# A Three-Helix Minibinder for a GrpB Family Protein

The starting design is a 78-residue minibinder of three helices, set against a GrpB family protein from Alphaproteobacteria. Its third helix and tail make most of the contacts, while the first two helices and their connecting loop touch the target nearby. All structures and binding effects here are computed, not measured.

Target: MVELTEHAPEWADQFEDEALRISRVLGDNLTSIHHIGSTAVPGLVAKPIIDLMAEVASLEACDQAQPAMQLLGYEAMGAYGIPGRRYFRKFNADRRRTHHLHVFLNGSDHAIRHLAFRDYLIAHPETAGEYGNLKRKLSKIDGGDWDSYVSGKEKFINSTERLALTWVAGRGE

Starting design: RESLREELREAMRQFRQLLRRLISNAENGELTPEQLEKAVKEFKEDVREDLNGPDIDEDEVEELISDYLADLEMADSQ

Predicted structure:
């Protein structure tokens, strides 16, 4: 069941707090850590799950950090179907997901697509507003069924990602 | 050759629907890594058997699967 929450200013603080904890675990392996996903876009309705993305020098060193990540409350999911990723999920006491951590090598195309999508929506509030309205509509169809929600967003995400990648390439090249 | 690629696209469409259904029906909307691996493995075996496996580029199939899983994670996190 998909439950959407209006943007909460505290999501940025929740990201920063968790990023510090993850940074201590990953140590010198960590190159950068980013707030990604819809909770990173001001004003955008989202599931209240903080998505973090870390870029690291070594996935092997990340694997060696799994016991310390577990002490932070993370379940290691491995690549979870995406070669070159390490994926972690964190739950609260009620068994609800609170954080997702995506780990990629520095410069991974996956990291680039996540950052581009986020940055594009931040820079284009009207587009972010249209996306929020789409999400609200989809969350009411079939009682907020996850499959309907995710599949209904596919066209928007694919087209917006293409725009975002072109836009990023034009900005900083 | 074109007919084979059209069959692969249809197989991928069916896999995407199956995977979304499995996730929808999973407790708390989550597959375990083992459940996901099983679904992917079964799909690869089906493609090999049904689409004349020797003519299928297995690296291309792997890339299609990982690309979809990346898109799904984008849709789930965004």
């Amino acid at each position: 069941m998909v439950e959407l929450t209006e943007h909460a200013p505290e999501w940025a603080d929740q990201f920063e707090d968790e990023a510090l904890r993850i940074s201590r675990v990953l140590g010198d392996n960590l190159t950068s850590i980013h707030h990604i996903g819809s909770t990173a876009v001001p004003g955008l309705v989202a599931k209240p799950i903080i998505d973090l993305m870390a870029e690291v020098a070594s996935l092997e060193a990340c694997d060696q950090a799994q016991p310390a990540m577990q002490l932070l409350g993370y379940e290691a999911m491995g690549a979870y179907g995406i070669p070159g990723r390490r994926y972690f999920r964190k739950f609260n006491a009620d068994r609800r997901r609170t954080h997702h951590l995506h780990v990629f090598l520095n410069g991974s195309d996956h990291a680039i697509r996540h950052l581009a999508f986020r940055d594009y929506l931040i820079a284009h509030p009207e587009t972010a507003g249209e996306y929020g309205n789409l999400k609200r509509k989809l969350s009411k169809i079939d009682g907020g069924d996850w499959d309907s929600y995710v599949s209904g967003k596919e066209k928007f995400i694919n087209s917006t990602e293409r725009l975002a990648l072109t836009w990023v390439a034009g900005r900083g090249e | 050759r074109e007919s084979l690629r059209e069959e692969l696209r249809e197989a991928m469409r069916q896999f995407r629907q199956l995977l979304r259904r499995l996730i929808s029906n999973a407790e708390n909307g989550e597959l375990t890594p083992e459940q996901l691996e099983k679904a992917v493995k079964e799909f690869k075996e089906d493609v090999r058997e049904d689409l004349n496996g020797p003519d299928i580029d297995e690296d291309e199939v792997e890339e299609l699967i990982s690309d979809y899983l990346a898109d799904l994670e984008m849709a789930d996190s965004q």

Every mutation is in the binder. Each mutant is built on, and compared with, the best design so far, called the template.

## The connecting loop and helix 3

What does Glu30Leu/Asp71Ala/Asp76Glu do to binding? All three original residues form salt bridges with the target: Glu30 with Arg89 and Arg97, Asp71 with Arg113, and Asp76 with Lys47 and Arg97.

Result: It greatly weakens predicted binding, and no reliable pose emerges. Removing two acids that face arginines is a plausible cause, though the three mutations cannot be separated.

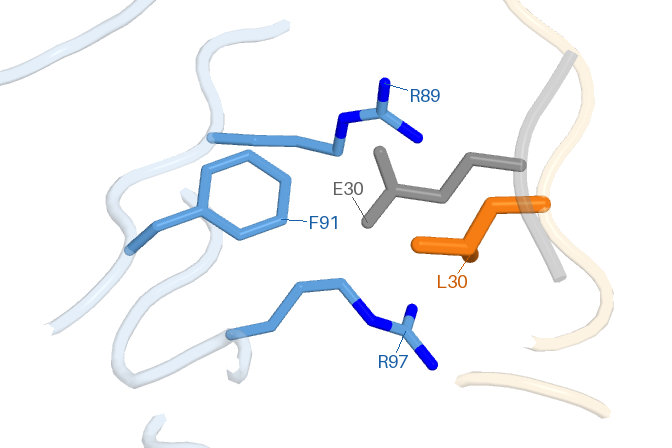
Glu30Leu near the target's Arg89, Phe91 and Arg97, with the old side chain gray, the new one orange and target residues blue. Here and below, any dashes link polar atoms that lie close in one sampled model; the text counts only contacts that most of the models share.

How does Ser77Gly bind compared with the template? Ser77 makes a backbone-to-backbone hydrogen bond with the target's Ser38.

Result: In the model, it binds about as well and is not kept. Gly77 only grazes the target's Ser38 and Asp51, and the binder's Asp76 loses its bridge to Arg97. The serine side chain seems dispensable.

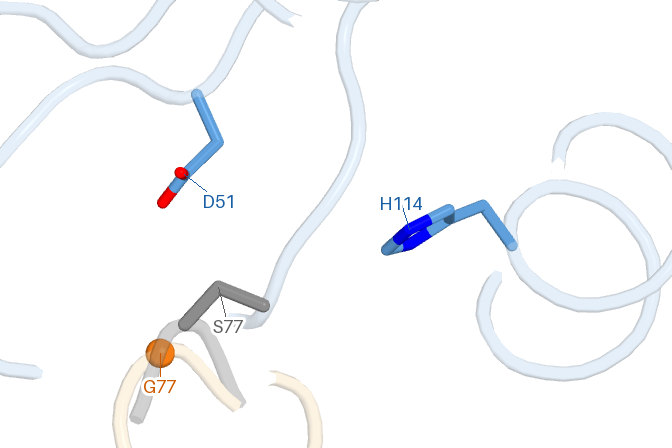
Ser77Gly beside the target's Asp51 and His114.

What's the binding outcome of Leu31Ile/Pro33Arg/Ser77Asp? Leu31 hydrogen-bonds through its backbone to the target's Tyr80, Pro33 rests on the target's Met77, and Ser77 pairs with the target's Ser38.

Result: A large predicted reduction. The placement is too uncertain to read contacts, and any of the three mutations could be responsible.

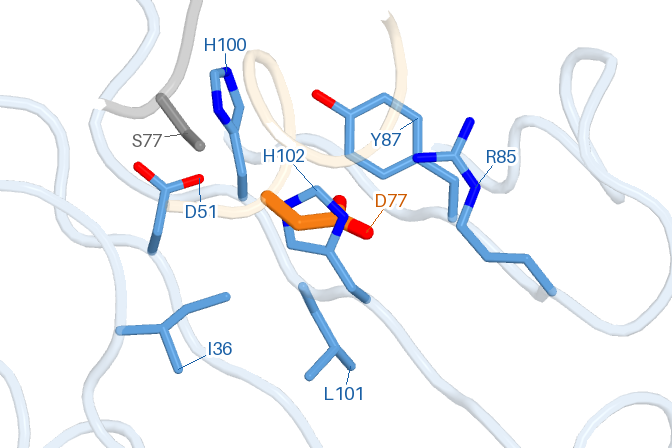
Ser77Asp, overlaid on the template's pose, near the target's Asp51, Arg85 and His102.

## Helix 1 and helix 3

Is Ile23Trp/Leu31Ile/Ala70Thr likely to gain or lose affinity? Ile23 lies against the target's Trp146, while the backbones of Leu31 and Ala70 hydrogen-bond to the target's Tyr80 and Arg113, respectively.

Result: Likely to lose affinity, with no dependable pose. Tryptophan adds bulk, and isoleucine and threonine branch close to the backbone, but which change matters is unresolved.

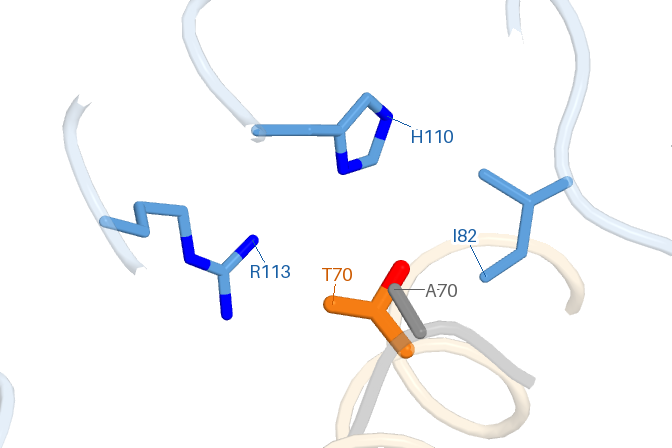
Ala70Thr near the target's Ile82, His110 and Arg113.

What does Ile23Met do to binding? Here the isoleucine touching the target's Trp146 is replaced alone.

Result: It strengthens predicted binding, and this mutant becomes the template. Met23 still meets Trp146, the binder's Ala70 gains contact with the target's Ile82, and Asp71 no longer sits near the target's like-charged Glu161. A flexible, unbranched side chain may let the binder settle more comfortably against the ring.

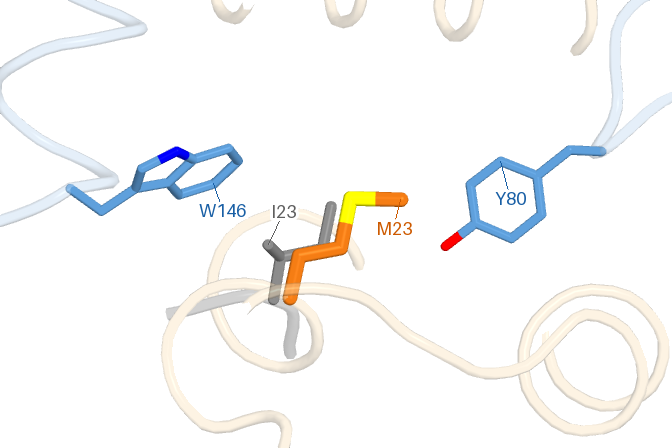
Ile23Met with the target's Tyr80 and Trp146.

How does Asp71Pro/Glu73His/Asp76Ser bind compared with the template? Asp71 pairs with the target's Arg113, Glu73 touches its His102 and hydrogen-bonds to His114, and Asp76 engages its Lys47, Arg97 and Trp146.

Result: It is predicted to bind far more weakly, and finds no trustworthy pose. Three acids disappear from a basic surface and a proline enters helix 3, so lost charge pairing and a distorted helix are both possible causes.

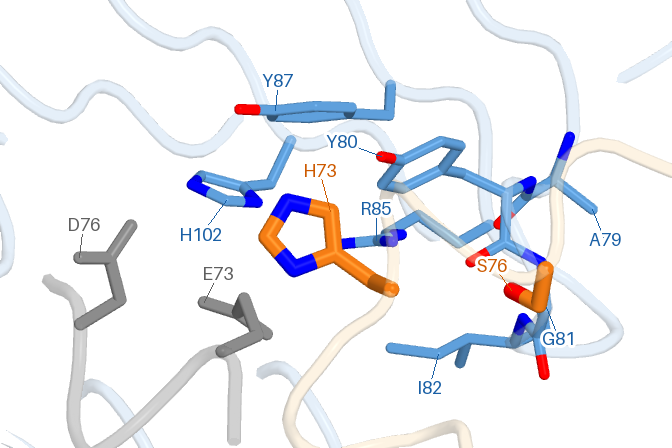
Asp76Ser and Glu73His, overlaid on the template's pose, near the target's Tyr80, Arg85 and His102.

What's the binding outcome of Arg20Phe? Arg20 lies against the target's Trp146 and forms a salt bridge with its Asp147.

Result: A predicted reduction. Phe20 touches the target's Asp145, Trp146 and Asp147 but cannot form the bridge, and the binder's Glu30 loses its hydrogen bond to the target's Tyr87. This acidic patch probably suits a positive charge better than a nonpolar ring.

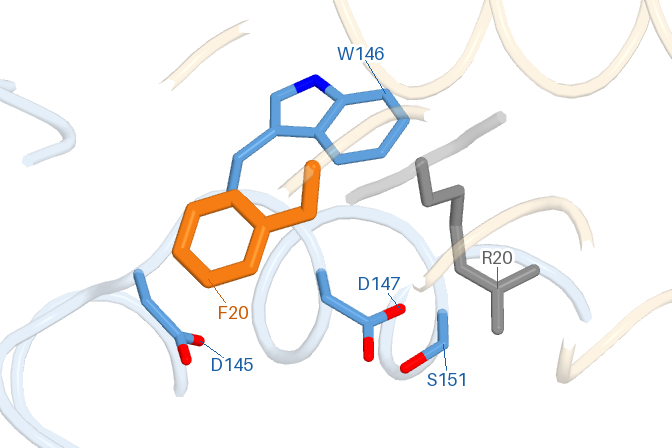
Arg20Phe beside the target's Asp145, Trp146 and Asp147.

Is Ser77Asp alone likely to gain or lose affinity? In this template, Ser77 still shares a backbone hydrogen bond with the target's Ser38.

Result: Likely to lose a great deal. Asp77 hydrogen-bonds to the target's His102 but sits close to its Asp51, and the binder's Ala70 and Glu73 each lose a hydrogen bond. Since glycine is tolerated here, charge repulsion is a likelier explanation than the missing serine. It may also contribute in the earlier triple mutant containing Asp77.

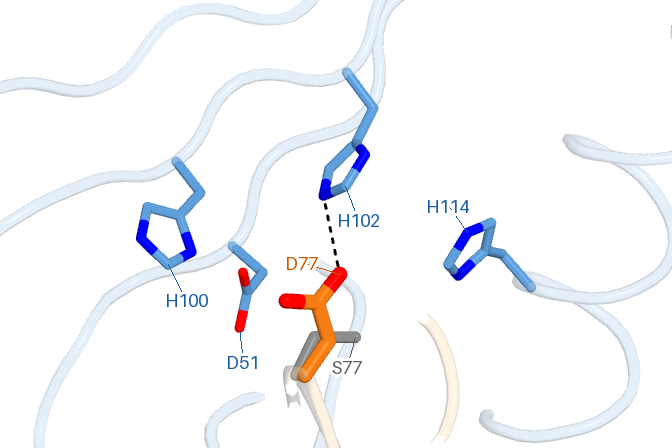
Ser77Asp among the target's Asp51, His100, His102 and His114.

## Helix 2, the loop and the flanking helices

What does Leu36Met do to binding? The binder's Leu36, in helix 2, rests on the target's Tyr80.

Result: It weakens predicted binding. Met36 keeps that contact, but the binder's Arg20, Glu30 and Ser66 lose packing against the target's Trp146, Tyr87 and Pro83, respectively. Leucine's branched shape may hold the binder in a better position.

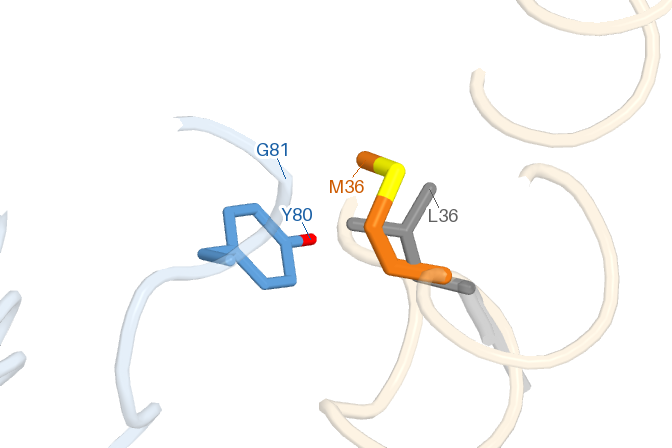
Leu36Met beside the target's Tyr80 and Gly81.

How does Arg20Asn/Glu27Arg/Glu73Met bind compared with the template? Arg20 bridges to the target's Asp147, Glu27 brushes its Arg95, and Glu73 contacts its His102 and His114.

Result: Far more weakly, by prediction, and without a credible pose. The mutant gives up a salt bridge, may bring two arginines together and removes a hydrogen-bonding acid. Any of these could hurt.

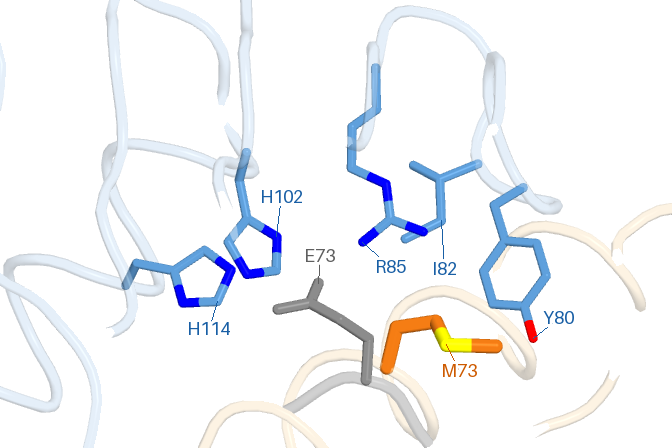
Glu73Met near the target's Arg85, His102 and His114.

What's the binding outcome of Thr32Ser/Met74Phe/Ala75Leu? Thr32 scarcely reaches the target's Tyr80, Met74 sits among its Arg113, His114, Phe117 and Ile157, and Ala75 makes a backbone hydrogen bond to its Lys153.

Result: A predicted improvement, and all three mutations join the template. Phe74 keeps methionine's partners and adds the target's Glu161. Leu75 retains the backbone bond and reaches the target's Val150, Glu154 and Ile157, while Ser32 stays peripheral. Fuller nonpolar packing probably outweighs hydrogen bonds lost at the binder's Ala70 and Glu73, although no single mutation can be credited.

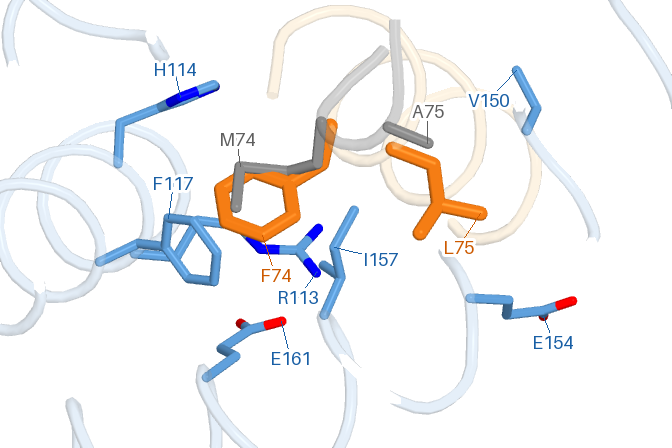
Met74Phe and Ala75Leu with the target's His114, Phe117, Val150 and Ile157.

## Helix 3 and the tail

Is Leu69Ile likely to gain or lose affinity? Leu69 lies against the target's Gly81.

Result: Likely neither, so the template keeps leucine. Ile69 also touches the target's Ile82, but contacts elsewhere are both gained and lost. The site appears to accept either shape.

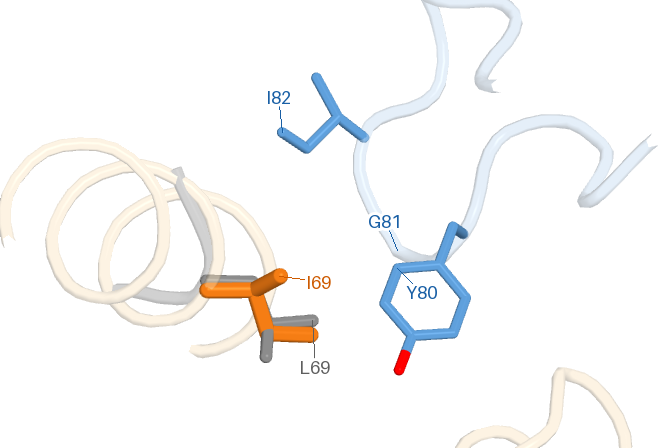
Leu69Ile beside the target's Tyr80, Gly81 and Ile82.

What does Leu72Met do to binding? Leu72 presses against the target's Trp146.

Result: It weakens predicted binding. Met72 still touches the ring, but the binder's Asp76 no longer packs there, while Ser77 regains a backbone bond to the target's Ser38. These small shifts do not clearly explain the loss. Methionine's benefit at position 23 does not extend to every position around this tryptophan.

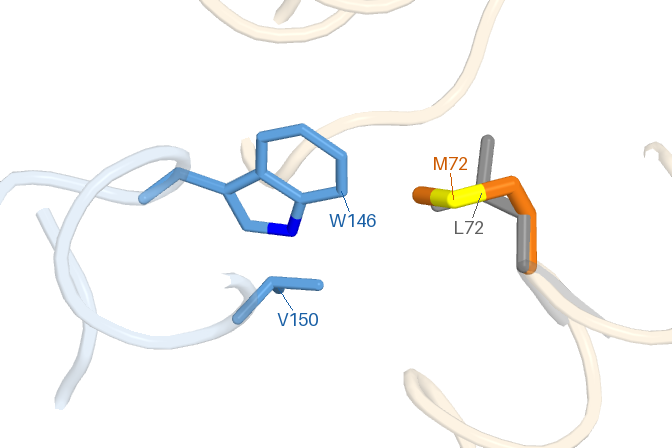
Leu72Met with the target's Trp146 and Val150.

How does Gln78Thr bind compared with the template? The terminal Gln78 hydrogen-bonds through its backbone to the target's Ser38, Tyr131 and Lys135, and packs against its Phe117, Tyr131 and Ile157.

Result: It is modelled to bind much as the template does, and is not adopted. Thr78 keeps all those hydrogen bonds but packs only against Phe117, suggesting that the backbone matters most here.

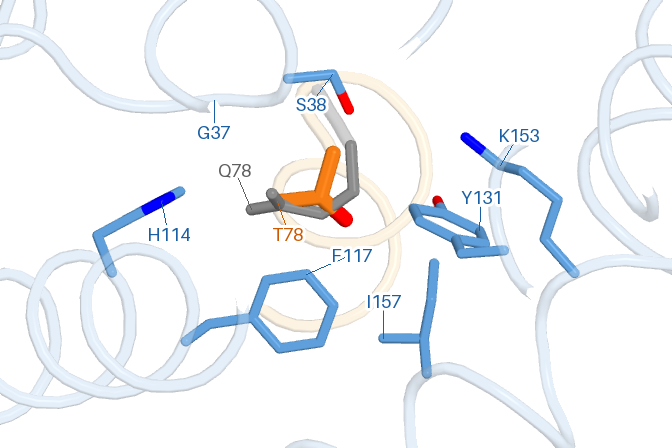
Gln78Thr near the target's Ser38, Phe117, Tyr131 and Ile157.

## The connecting loop

What's the binding outcome of Gly29Asn? Gly29 makes only glancing contact with the target's Arg97.

Result: A predicted improvement, carried into the template. Asn29 reaches the target's Trp146. The binder's Glu27 gains a salt bridge to the target's Arg95, and Asn28 takes over packing against Arg97 from Glu30. The new side chain probably helps both directly and by reshaping the loop.

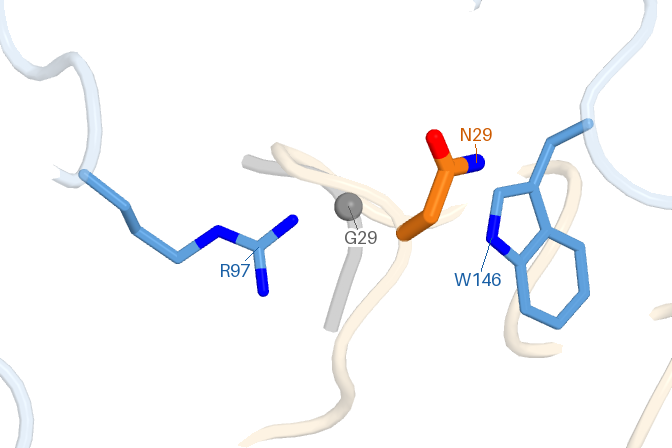
Gly29Asn with the target's Arg97 and Trp146.

## What the target wants

The best design overall carries Ile23Met/Gly29Asn/Thr32Ser/Met74Phe/Ala75Leu. It is predicted to bind far better than the starting design, with a confidently modelled interface.

Final design: RESLREELREAMRQFRQLLRRLMSNAENNELSPEQLEKAVKEFKEDVREDLNGPDIDEDEVEELISDYLADLEFLDSQ

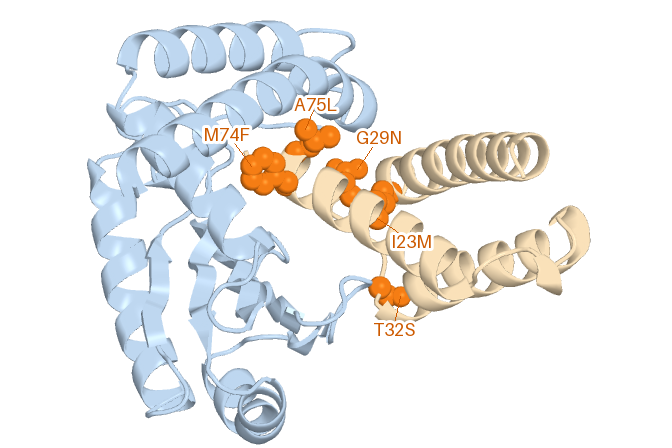
The final complex, with the target pale blue, the binder pale orange and side chains that differ from the start as orange spheres.

The predictions favor surrounding the target's Trp146 with methionine at binder position 23, asparagine at 29 and leucine at 72. They favor leucine at 36 against the target's Tyr80 and, as tested together with Ser32, large nonpolar residues at 74 and 75 against the target's Phe117, Val150 and Ile157.

Charges should complement the target, with arginine at binder position 20 facing Asp147. Acids at 27, 30, 71, 73 and 76 meet the target's arginines and lysine, though they are only ever changed in combination. The tail anchors through its backbone, and tolerates glycine at 77 or threonine at 78, just as position 69 tolerates isoleucine.

The predictions argue against an acid at 77 beside the target's Asp51, phenylalanine at 20, methionine at 36 or 72, and removing several interface acids at once.